What a nanobody needs to hold the helical face of a Pseudomonas metallophosphoesterase

The residue to look at first on this target is an arginine in the middle of a helix. Its long side chain offers a greasy stem to lie against and a positive charge to pair with, so a binder can use it in two ways. The target is a metallophosphoesterase from Pseudomonas, one of a family of enzymes that use metal ions to cut phosphate ester bonds, and the chain shown may be only one domain of it. The binder is a nanobody. Everything below is computed, not measured: each swap was judged by how a structure prediction model scored the interface with and without it.

Target sequence: MADEVGAKAKIESASPVHCDIRAVPGLMKILIYSDLHNEFDRFQPPPVDVDLVVLAGDIDLLTRGVRWANESFDCPVIYCCGNHELYKGHIDRTLDKMKAAAGSHVRVMENEILIQGHVRFLVSTAWTDFTGTGDVVAASSVCAREMTDFRVIRAGENYRRLRPSDLIEKNRVTRDFLTRELATPFAGKTIVVNHHCPIPEAAGNDQEGHVSAAYFNRWHNLLAQADGWIFGHTHHAIDDYFGQCRLISNPRGYPSEITGFDPYKIVEF
Starting nanobody: QVQLVESGGGLVQPGRSLRLSCAASGYTVAYYDNAWYRQAPGKQRELVASIFILDITDYADSVKGRFTISRDNGKNTVYLQMNSLKPEDTAVYYCNVLARHYWGQGTQVTVSS

Predicted structure:
């Protein structure tokens, strides 16, 4: 059981010299959101007192989610892109524009590390390699035909349409990054932040057939090496353990969608 | 609970037109990728037309130029306008939410020469 002490600054407290509700040094309070989809309906975060915010993708299109984050939070923010950030954009170049738009407290991250106190964050969109349903050719074909991503996201020097092979390469680079960094000893807690779901058990039941290969990876071995793993994309809220790893998704989803979203989703590490 | 109700099918002569409707409840058609499928007797179900987020559309080669998918977000309804109908268009037509597993009863279209 996490030892949570919901202490704000001790302003004018003359009461108990010590109480069991005192903040425990080293625990970090993290507010988690994903899939806010501000492009359809702007989300207004309630006031909360946390050390850091994680945005696990699909906040808004292009630079708009970053600008919203700049205005919405005063504490450090980790911003991981989802697929919707890239709509009407470019899989590589839009990231550069988002980083340029970020305020000093907002970090837009892809295959990057942030260490804050005793916590190491490993951040990447992830995507998938389309192997999760056992036939990468069939999955690539159906996803390219049926998903908006391959119509509205551009890639390459000439801004061609995105292809599944582009995402397979991005996924490989991320898998190698996570494999290397999780294998590197760290004295504190390690939290991975992705947009795409790391294991099928956490993906929900909304997709059928080979399209579901676009929604999850089979990263059980990597997940077992982390203390926490935060993600989005599935529109299915979860907060559960896989071995020692706390697996968390807090997606708002589309307007009126019931996902299990909690605007006060605060976790401690 | 998602429900999809197809309507507008019937018996028509070749060369005529029909408009199919798919009334949706339990989700908002504006935020999802929607499609029409069809299944002729003794054949597998096939994708006919798709309408994606941002109103991008796509069509099977066999219906390109003859069929038009659209939606009315105010009525939460997806349409398939079928022009220049041919006997090979005879099938049960189903609407579906792409990447989701919600199917209605379908609506029969019969094109009889």
């Amino acid at each position: 059981m996490a030892d949570e002490v919901g202490a704000k600054a001790k302003i004018e407290s003359a009461s108990p010299v010590h109480c069991d509700i005192r903040a425990v040094p080293g625990l970090m309070k993290i507010l988690i959101y994903s899939d806010l989809h501000n492009e359809f309906d702007r989300f207004q975060p309630p006031p909360v007192d946390v050390d850091l915010v994680v945005l696990a993708g699909d906040i808004d299109l292009l630079t708009r989610g970053v600008r919203w984050a700049n205005e919405s939070f005063d504490c450090p923010v980790i911003y991981c892109c989802g697929n919707h950030e890239l709509y009407k954009g470019h899989i590589d170049r839009t990231l550069d524009k988002m980083k340029a738009a970020a305020g000093s407290h907002v970090r837009v991250m892809e295959n990057e590390i942030l260490i804050q106190g005793h916590v190491r964050f490993l951040v990447s969109t992830a995507w998938t390699d389309f192997t999760g349903t056992g036939d990468v050719v069939a999955a690539s074909s159906v996803c390219a035909r049926e998903m908006t991503d391959f119509r509205v996201i551009r890639a390459g020097e000439n801004y061609r349409r995105l292809r599944p092979s582009d995402l397979i390469e991005k996924n490989r680079v991320t898998r190698d990054f996570l494999t290397r960094e999780l294998a590197t000893p760290f004295a504190g807690k390690t939290i991975v932040v992705n947009h795409h779901c790391p294991i099928p058990e956490a993906a929900g039941n909304d997709q059928e057939g080979h399209v579901s290969a676009a929604y999850f990876n089979r990263w059980h071995n990597l997940l077992a090496q982390a203390d926490g793993w935060i993600f989005g994309h599935t529109h299915h809220a979860i907060d559960d353990y896989f071995g020692q790893c706390r697996l968390i998704s807090n997606p708002r989803g589309y307007p009126s969608e019931i996902t299990g979203f909690d605007p006060y989703k605060i976790v401690e590490f | 609970q998602v429900q999809l109700v197809e309507s507008g099918g019937g018996l028509v002569q070749p060369g005529r037109s029909l408009r199919l409707s798919c009334a949706a409840s339990g989700y908002t058609v504006a935020y999802y990728d929607n499609a029409w499928y069809r299944q002729a007797p003794g054949k597998q179900r096939e994708l006919v037309a798709s309408i994606f987020i941002l109103d991008i559309t796509d069509y099977a080669d066999s219906v390109k130029g003859r069929f038009t998918i659209s939606r009315d977000n105010g009525k939460n309804t997806v349409y398939l306008q079928m022009n220049s109908l041919k006997p090979e268009d005879t099938a049960v037509y189903y609407c579906n939410v792409l990447a989701r597993h919600y199917w209605g009863q379908g609506t029969q279209v019969t094109v009889s020469s």

Numbers simply count along each chain, so they won't match the usual antibody schemes. The arginine is the target's Arg151. In the starting model, the binder's Phe52 and Ile56 (both CDR2) lay against it, and Asp58 formed a salt bridge with it. Phe52 also covered the target's Glu146, Met147 and Thr148. On one side, Tyr31 in CDR1 sat against the target's Phe40, Tyr254 and Pro255. On the other, CDR3 placed Leu98 on Glu146 and Arg100 beside Asp206 and Glu257. Each mutant below was built on the best design so far.

The first mutant was Ala30→Arg, in CDR1, and it is predicted to be harmless, with no real change in binding. Ala30 had no steady partner on the target, and the new arginine only brushed the target's Phe40. A side chain that finds so little to hold probably adds little. The starting design was kept.

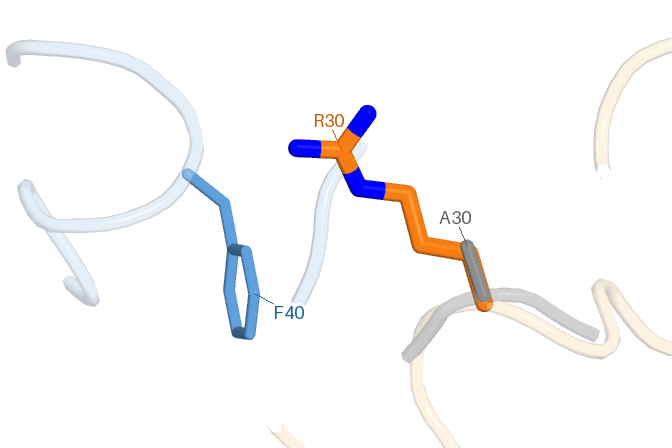
Close-up of Ala30→Arg, with the old side chain in gray, the new one in orange and the target's Phe40 in blue. Dashes in these pictures mark polar contacts in a single prediction; the discussion ignores those that don't recur across predictions.

Phe52→Asp/Ile56→Arg changed two CDR2 residues together, and the pair is expected to reduce affinity greatly. Both old side chains had rested on the target's Arg151, and the model could place neither replacement reliably. Trading two greasy residues for charged ones probably cost the packing there, but the pair doesn't show which swap did the harm. Neither was kept.

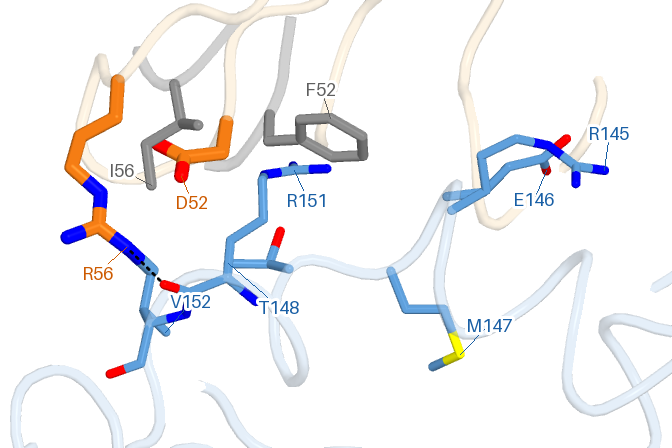
Close-up of Phe52→Asp/Ile56→Arg near the target's Glu146, Met147, Thr148 and Arg151.

Ala99→Glu/His101→Lys, both in CDR3, is predicted to improve binding, and both swaps were carried forward. Ala99 had made only faint contacts. Glu99 lay against the target's Met147 and Val211, hydrogen-bonded to Tyr215, and paired backbone to backbone with Glu208. Lys101 gave up His101's contacts with Asp206, Gln207 and Glu208 for a hydrogen bond to the backbone of Asn205. The longer, polar Glu99 probably reached partners that alanine could not, though the two swaps weren't separated.

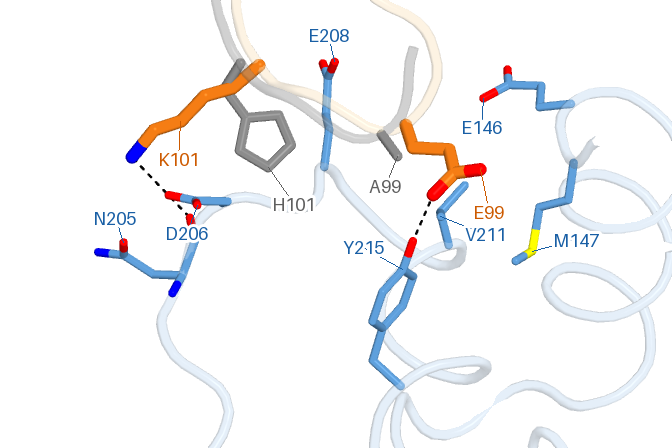
Close-up of Ala99→Glu/His101→Lys with the target's Met147, Asn205, Glu208, Val211 and Tyr215.

Ile53→Leu/Asp58→Glu, in CDR2, is also expected to enhance affinity, and both swaps joined the best design so far. Ile53 had rested on the target's Tyr87; Leu53 moved to Thr148 and hydrogen-bonded to it through its own backbone. Glu58 kept the salt bridge with Arg151 and added one with Arg161. Glutamate has the same charge as aspartate on a longer chain, which may be how it reached the second arginine. Again, the credit can't be divided.

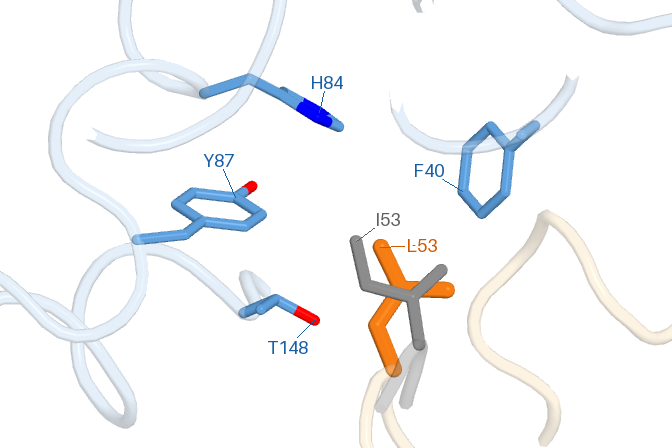
Close-up of the Ile53→Leu part of the mutant, with the target's Phe40, His84, Tyr87 and Thr148.

Tyr31→Arg, in CDR1, is predicted to impair binding severely. Tyr31 had sat against the target's Phe40, Tyr254 and Pro255, and the model gave no trustworthy position for the arginine. A charged side chain is probably a poor replacement for an aromatic one in such a greasy, ring-lined spot. Tyr31 stayed.

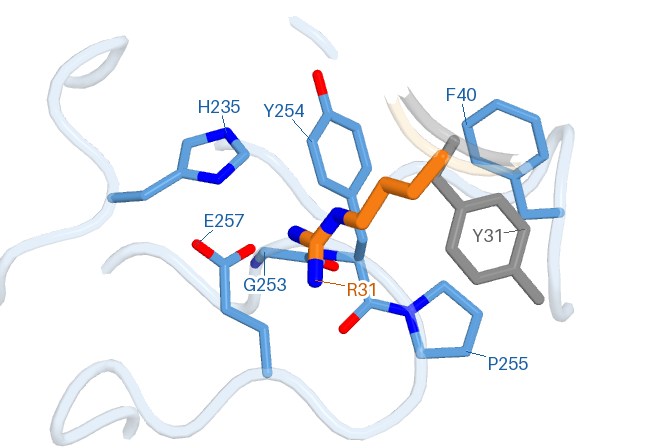
Close-up of Tyr31→Arg, laid onto the earlier design's pose, with the target's Phe40, Tyr254 and Pro255.

Phe52→Met, in CDR2, is predicted to be very harmful. The phenylalanine had covered the target's Glu146, Met147 and Arg151, while the methionine could not be placed with confidence. Methionine is greasy too, so the loss suggests that the aromatic ring itself matters here. Phe52 was retained.

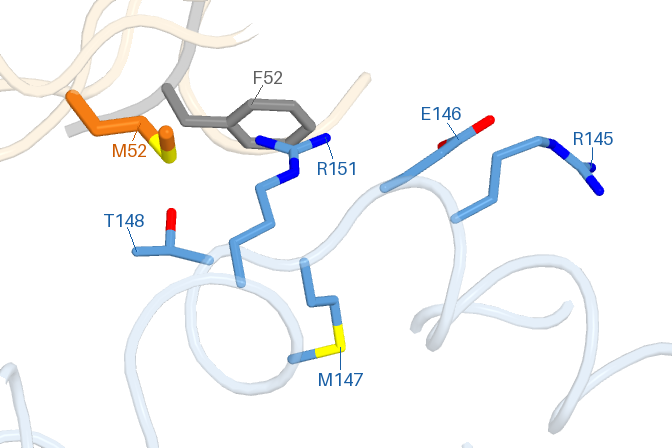
Close-up of Phe52→Met with the target's Glu146, Met147, Thr148 and Arg151.

Tyr31→Trp/Leu53→Ile joined a CDR1 swap to a CDR2 one, and it is expected to reduce affinity greatly. Trp31 still touched the target's Phe40, Tyr254 and Pro255. Ile53 lay on Tyr87 and Thr148 but lost the backbone hydrogen bond to Thr148, and Glu99's backbone bond to Glu146 went as well. Those lost bonds may be part of the reason, but neither swap can be blamed alone. Both were dropped.

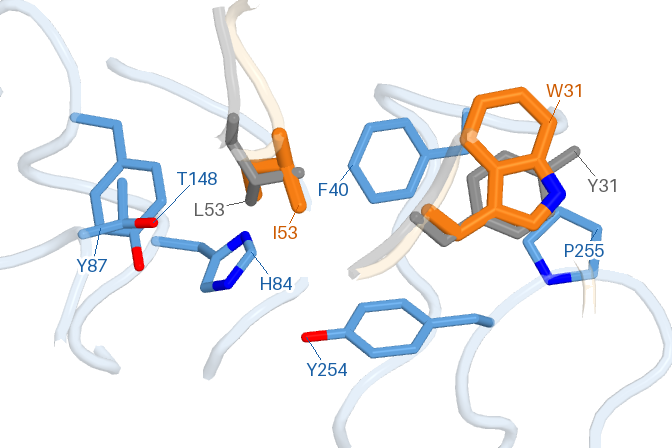
Close-up of Tyr31→Trp/Leu53→Ile with the target's Phe40, Tyr87, Thr148, Tyr254 and Pro255.

Ile56→Arg, this time alone, is predicted to be very harmful. Ile56 had rested on the target's Arg151, and the arginine had no dependable position. Two positive charges brought close together would be expected to repel. This also shows that the arginine is enough by itself to spoil the interface, although Phe52→Asp in the earlier pair remains unjudged. Ile56 stayed.

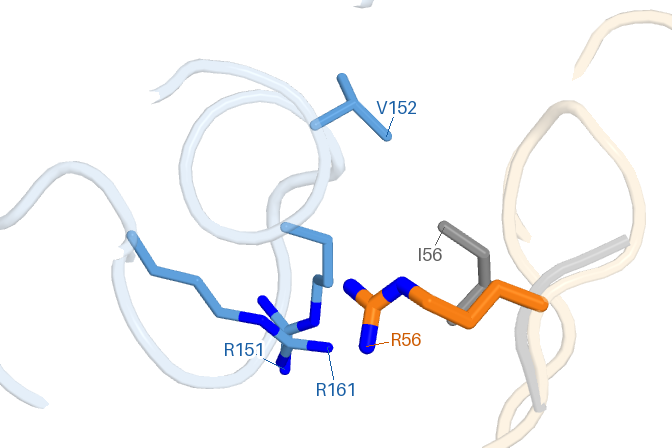
Close-up of Ile56→Arg, laid onto the earlier design's pose, with the target's Arg151, Val152 and Arg161.

Phe52→Leu/Lys101→His, in CDR2 and CDR3, is predicted to impair binding badly. Leu52 kept only Arg151 of the target residues Phe52 had covered. His101 hardly met Glu208 and lost Lys101's bond to the backbone of Asn205. Backbone hydrogen bonds from Leu53 and Glu99 disappeared too. A smaller side chain at 52 probably covers less of the helix, but this pair doesn't isolate it. Neither swap was kept.

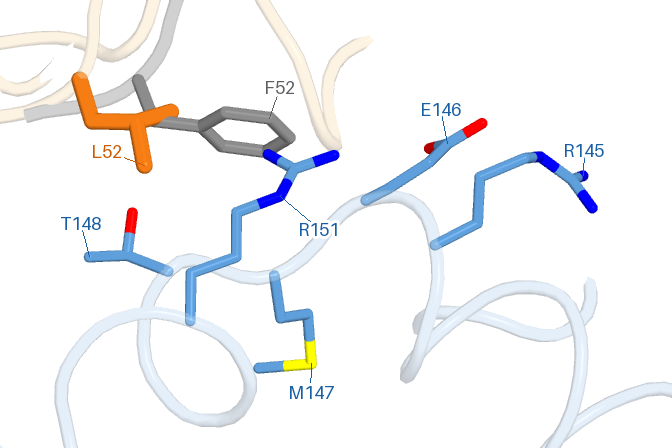
Close-up of the Phe52→Leu part of the mutant with the target's Glu146, Met147, Thr148 and Arg151.

Lys101→Gly, in CDR3, is expected to enhance affinity, and the glycine was carried forward. It gave up the lysine's bond to the backbone of Asn205 and its packing against Glu208, but its own backbone hydrogen-bonded to Glu208. Glycine has no side chain to accommodate, which may have let the backbone come into play.

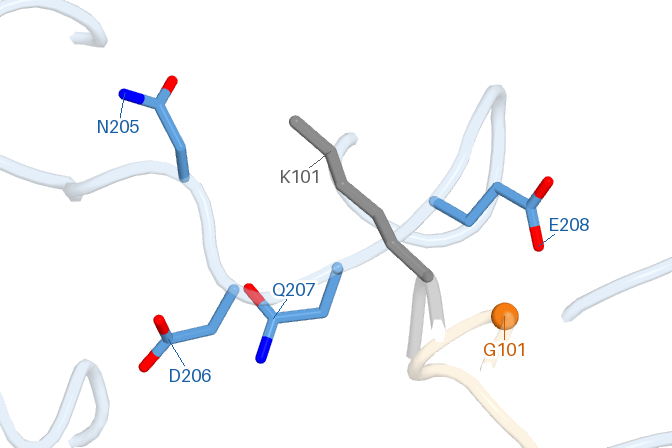
Close-up of Lys101→Gly with the target's Asn205, Asp206, Gln207 and Glu208.

Phe52→Tyr/Leu98→Asn, in CDR2 and CDR3, is predicted to be very harmful. Tyr52 gained hydrogen bonds to Arg151 and to the backbone of Arg145, but no longer covered the target's Glu146 and Met147. Asn98 stayed on Glu146 and bonded to its backbone. The new polar contacts apparently didn't repay the lost greasy ones, though the share of each swap is unknown. The best design so far was unchanged.

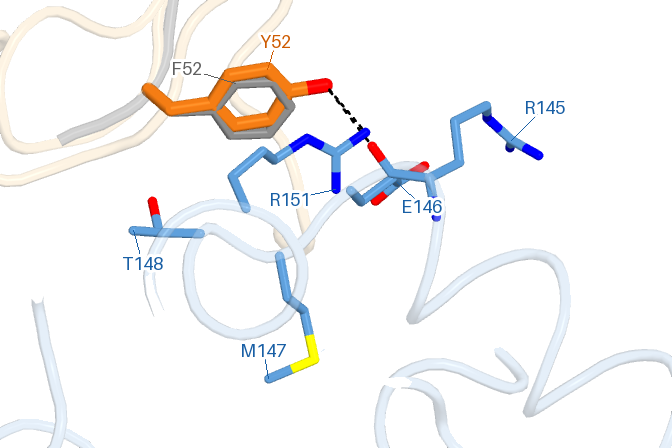
Close-up of the Phe52→Tyr part of the mutant with the target's Arg145, Glu146, Met147, Thr148 and Arg151.

Leu98→Arg, in CDR3, is expected to reduce affinity greatly, despite looking sensible on charge. Arg98 did form a salt bridge with the target's Glu146, where Leu98 had merely rested. Meanwhile, Glu99 lost its contact with Met147 and its backbone bond to Glu146, and Glu58 lost its packing on Arg151. One salt bridge probably didn't make up for the disturbed neighbors. Leu98 stayed.

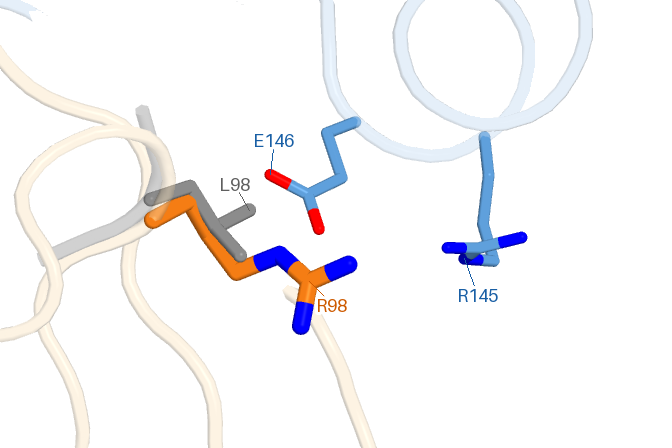
Close-up of Leu98→Arg with the target's Arg145 and Glu146.

Phe52→Leu, now by itself, is predicted to impair binding severely. Leu52 touched only Arg151, losing Glu146, Met147 and Thr148, and Leu53's backbone bond to Thr148 was lost as well. Leucine is greasy but has no ring, and it probably covers too little of this surface. The swap is therefore harmful without any help from position 101. Phe52 was kept.

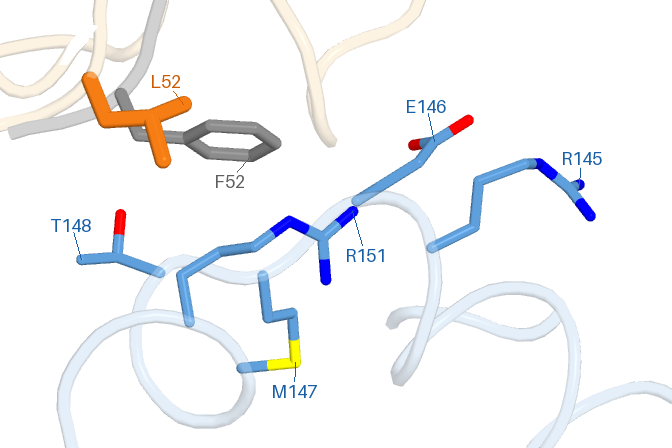
Close-up of Phe52→Leu, made alone, with the target's Glu146, Met147, Thr148 and Arg151.

Leu54→Ile, in CDR2, is predicted to be harmful, though less so than the swaps at 52. Both side chains lay against the target's Lys88 and Val152, and the only listed loss was Glu58's packing on Arg151. The two residues are equally greasy and differ in shape, so fit may matter, but the contacts explain little. Leu54 stayed.

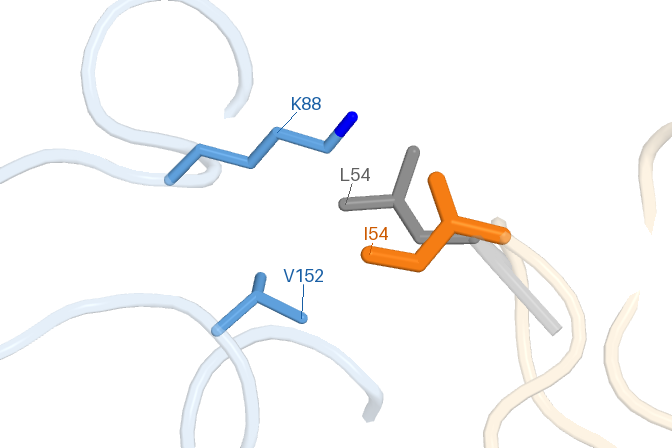
Close-up of Leu54→Ile with the target's Lys88 and Val152.

Asp33→Gly, in CDR1, is predicted to improve binding, and it was carried forward. Asp33 had hydrogen-bonded to the target's Thr148, both to the side chain and to the backbone, and Gly33 touched nothing steadily. Glu99 gained packing on Glu146, but that hardly accounts for a gain after losing two bonds. The contacts don't explain this one.

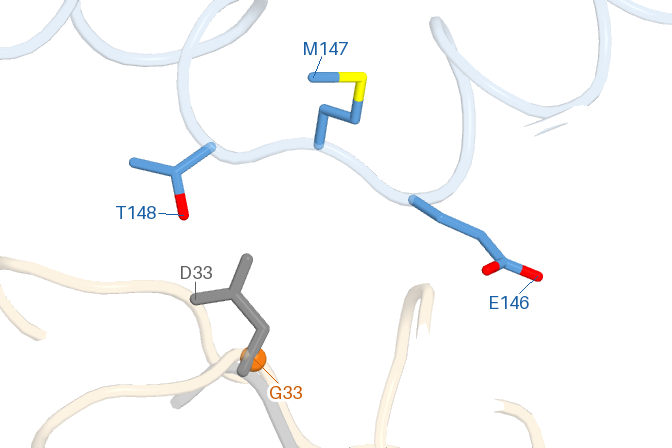
Close-up of Asp33→Gly with the target's Glu146, Met147 and Thr148.

Tyr31→Phe, in CDR1, is predicted to be harmless, with binding about the same. Phe31 met the same target residues as Tyr31: Phe40, Tyr254 and Pro255. The two side chains differ only by a hydroxyl, which seems to do little here, while the ring keeps its place. The tyrosine was kept.

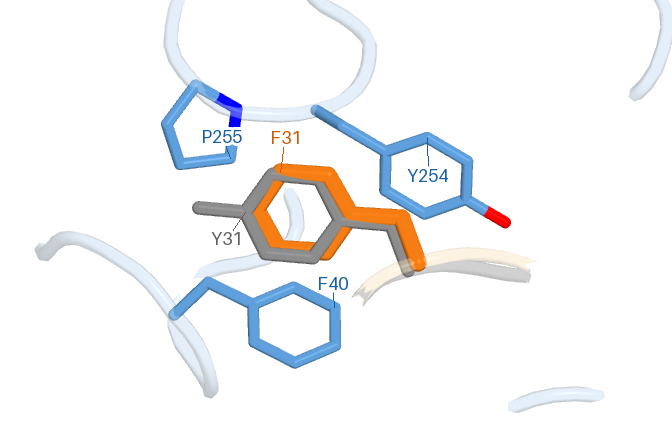
Close-up of Tyr31→Phe with the target's Phe40, Tyr254 and Pro255.

Phe52→Ile, in CDR2, is expected to reduce affinity greatly. Ile52 still met Thr148 and Arg151 but lost the target's Glu146 and Met147. Leu53 also lost its backbone bond to Thr148, and Leu54 its contacts with Tyr87 and Val152. Like the other ringless residues tried here, isoleucine probably fills the space poorly. Phe52 remained.

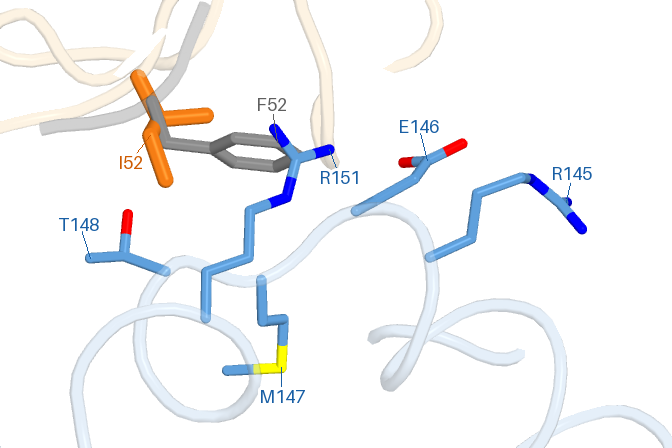
Close-up of Phe52→Ile with the target's Glu146, Met147, Thr148 and Arg151.

The overall best is therefore the design that carries Asp33→Gly, Ile53→Leu, Asp58→Glu, Ala99→Glu and His101→Gly relative to the start. It is predicted to bind far better than the starting nanobody, though whether it really binds is unknown.

Best design: QVQLVESGGGLVQPGRSLRLSCAASGYTVAYYGNAWYRQAPGKQRELVASIFLLDITEYADSVKGRFTISRDNGKNTVYLQMNSLKPEDTAVYYCNVLERGYWGQGTQVTVSS

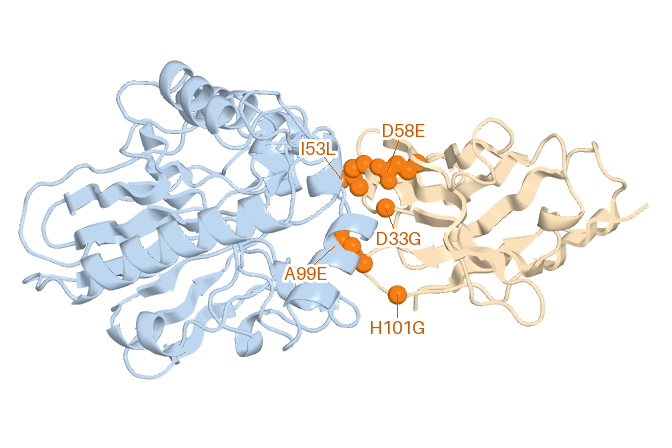
The whole complex, with the target in pale blue, the binder in pale orange and the side chains that differ from the start as orange spheres.

So what does this target want from a binder? The predictions favor a greasy center with charge at its edge. Position 52 wants phenylalanine: methionine, leucine and isoleucine each failed badly alone, and tyrosine and aspartate did so in pairs. Position 31 wants an aromatic ring, with tyrosine and phenylalanine equally good; arginine is one to avoid, and tryptophan was only tried in a losing pair. Keep 56 greasy, because arginine there faces the target's Arg151. Keep leucine at 98, where even a salt bridge to Glu146 didn't rescue arginine, and at 54, where isoleucine was worse.

Negative charge appears to belong at 58, where glutamate reaches both Arg151 and Arg161, and glutamate at 99 makes a broad set of contacts. Both arrived with a partner swap, as did leucine at 53, so their individual worth is less certain. Glycine is favored at 33 and 101, even though it replaced side chains that were making hydrogen bonds. The broader lesson is to protect the greasy contacts first, and not to assume that an added polar contact, or even a salt bridge, will pay for losing them.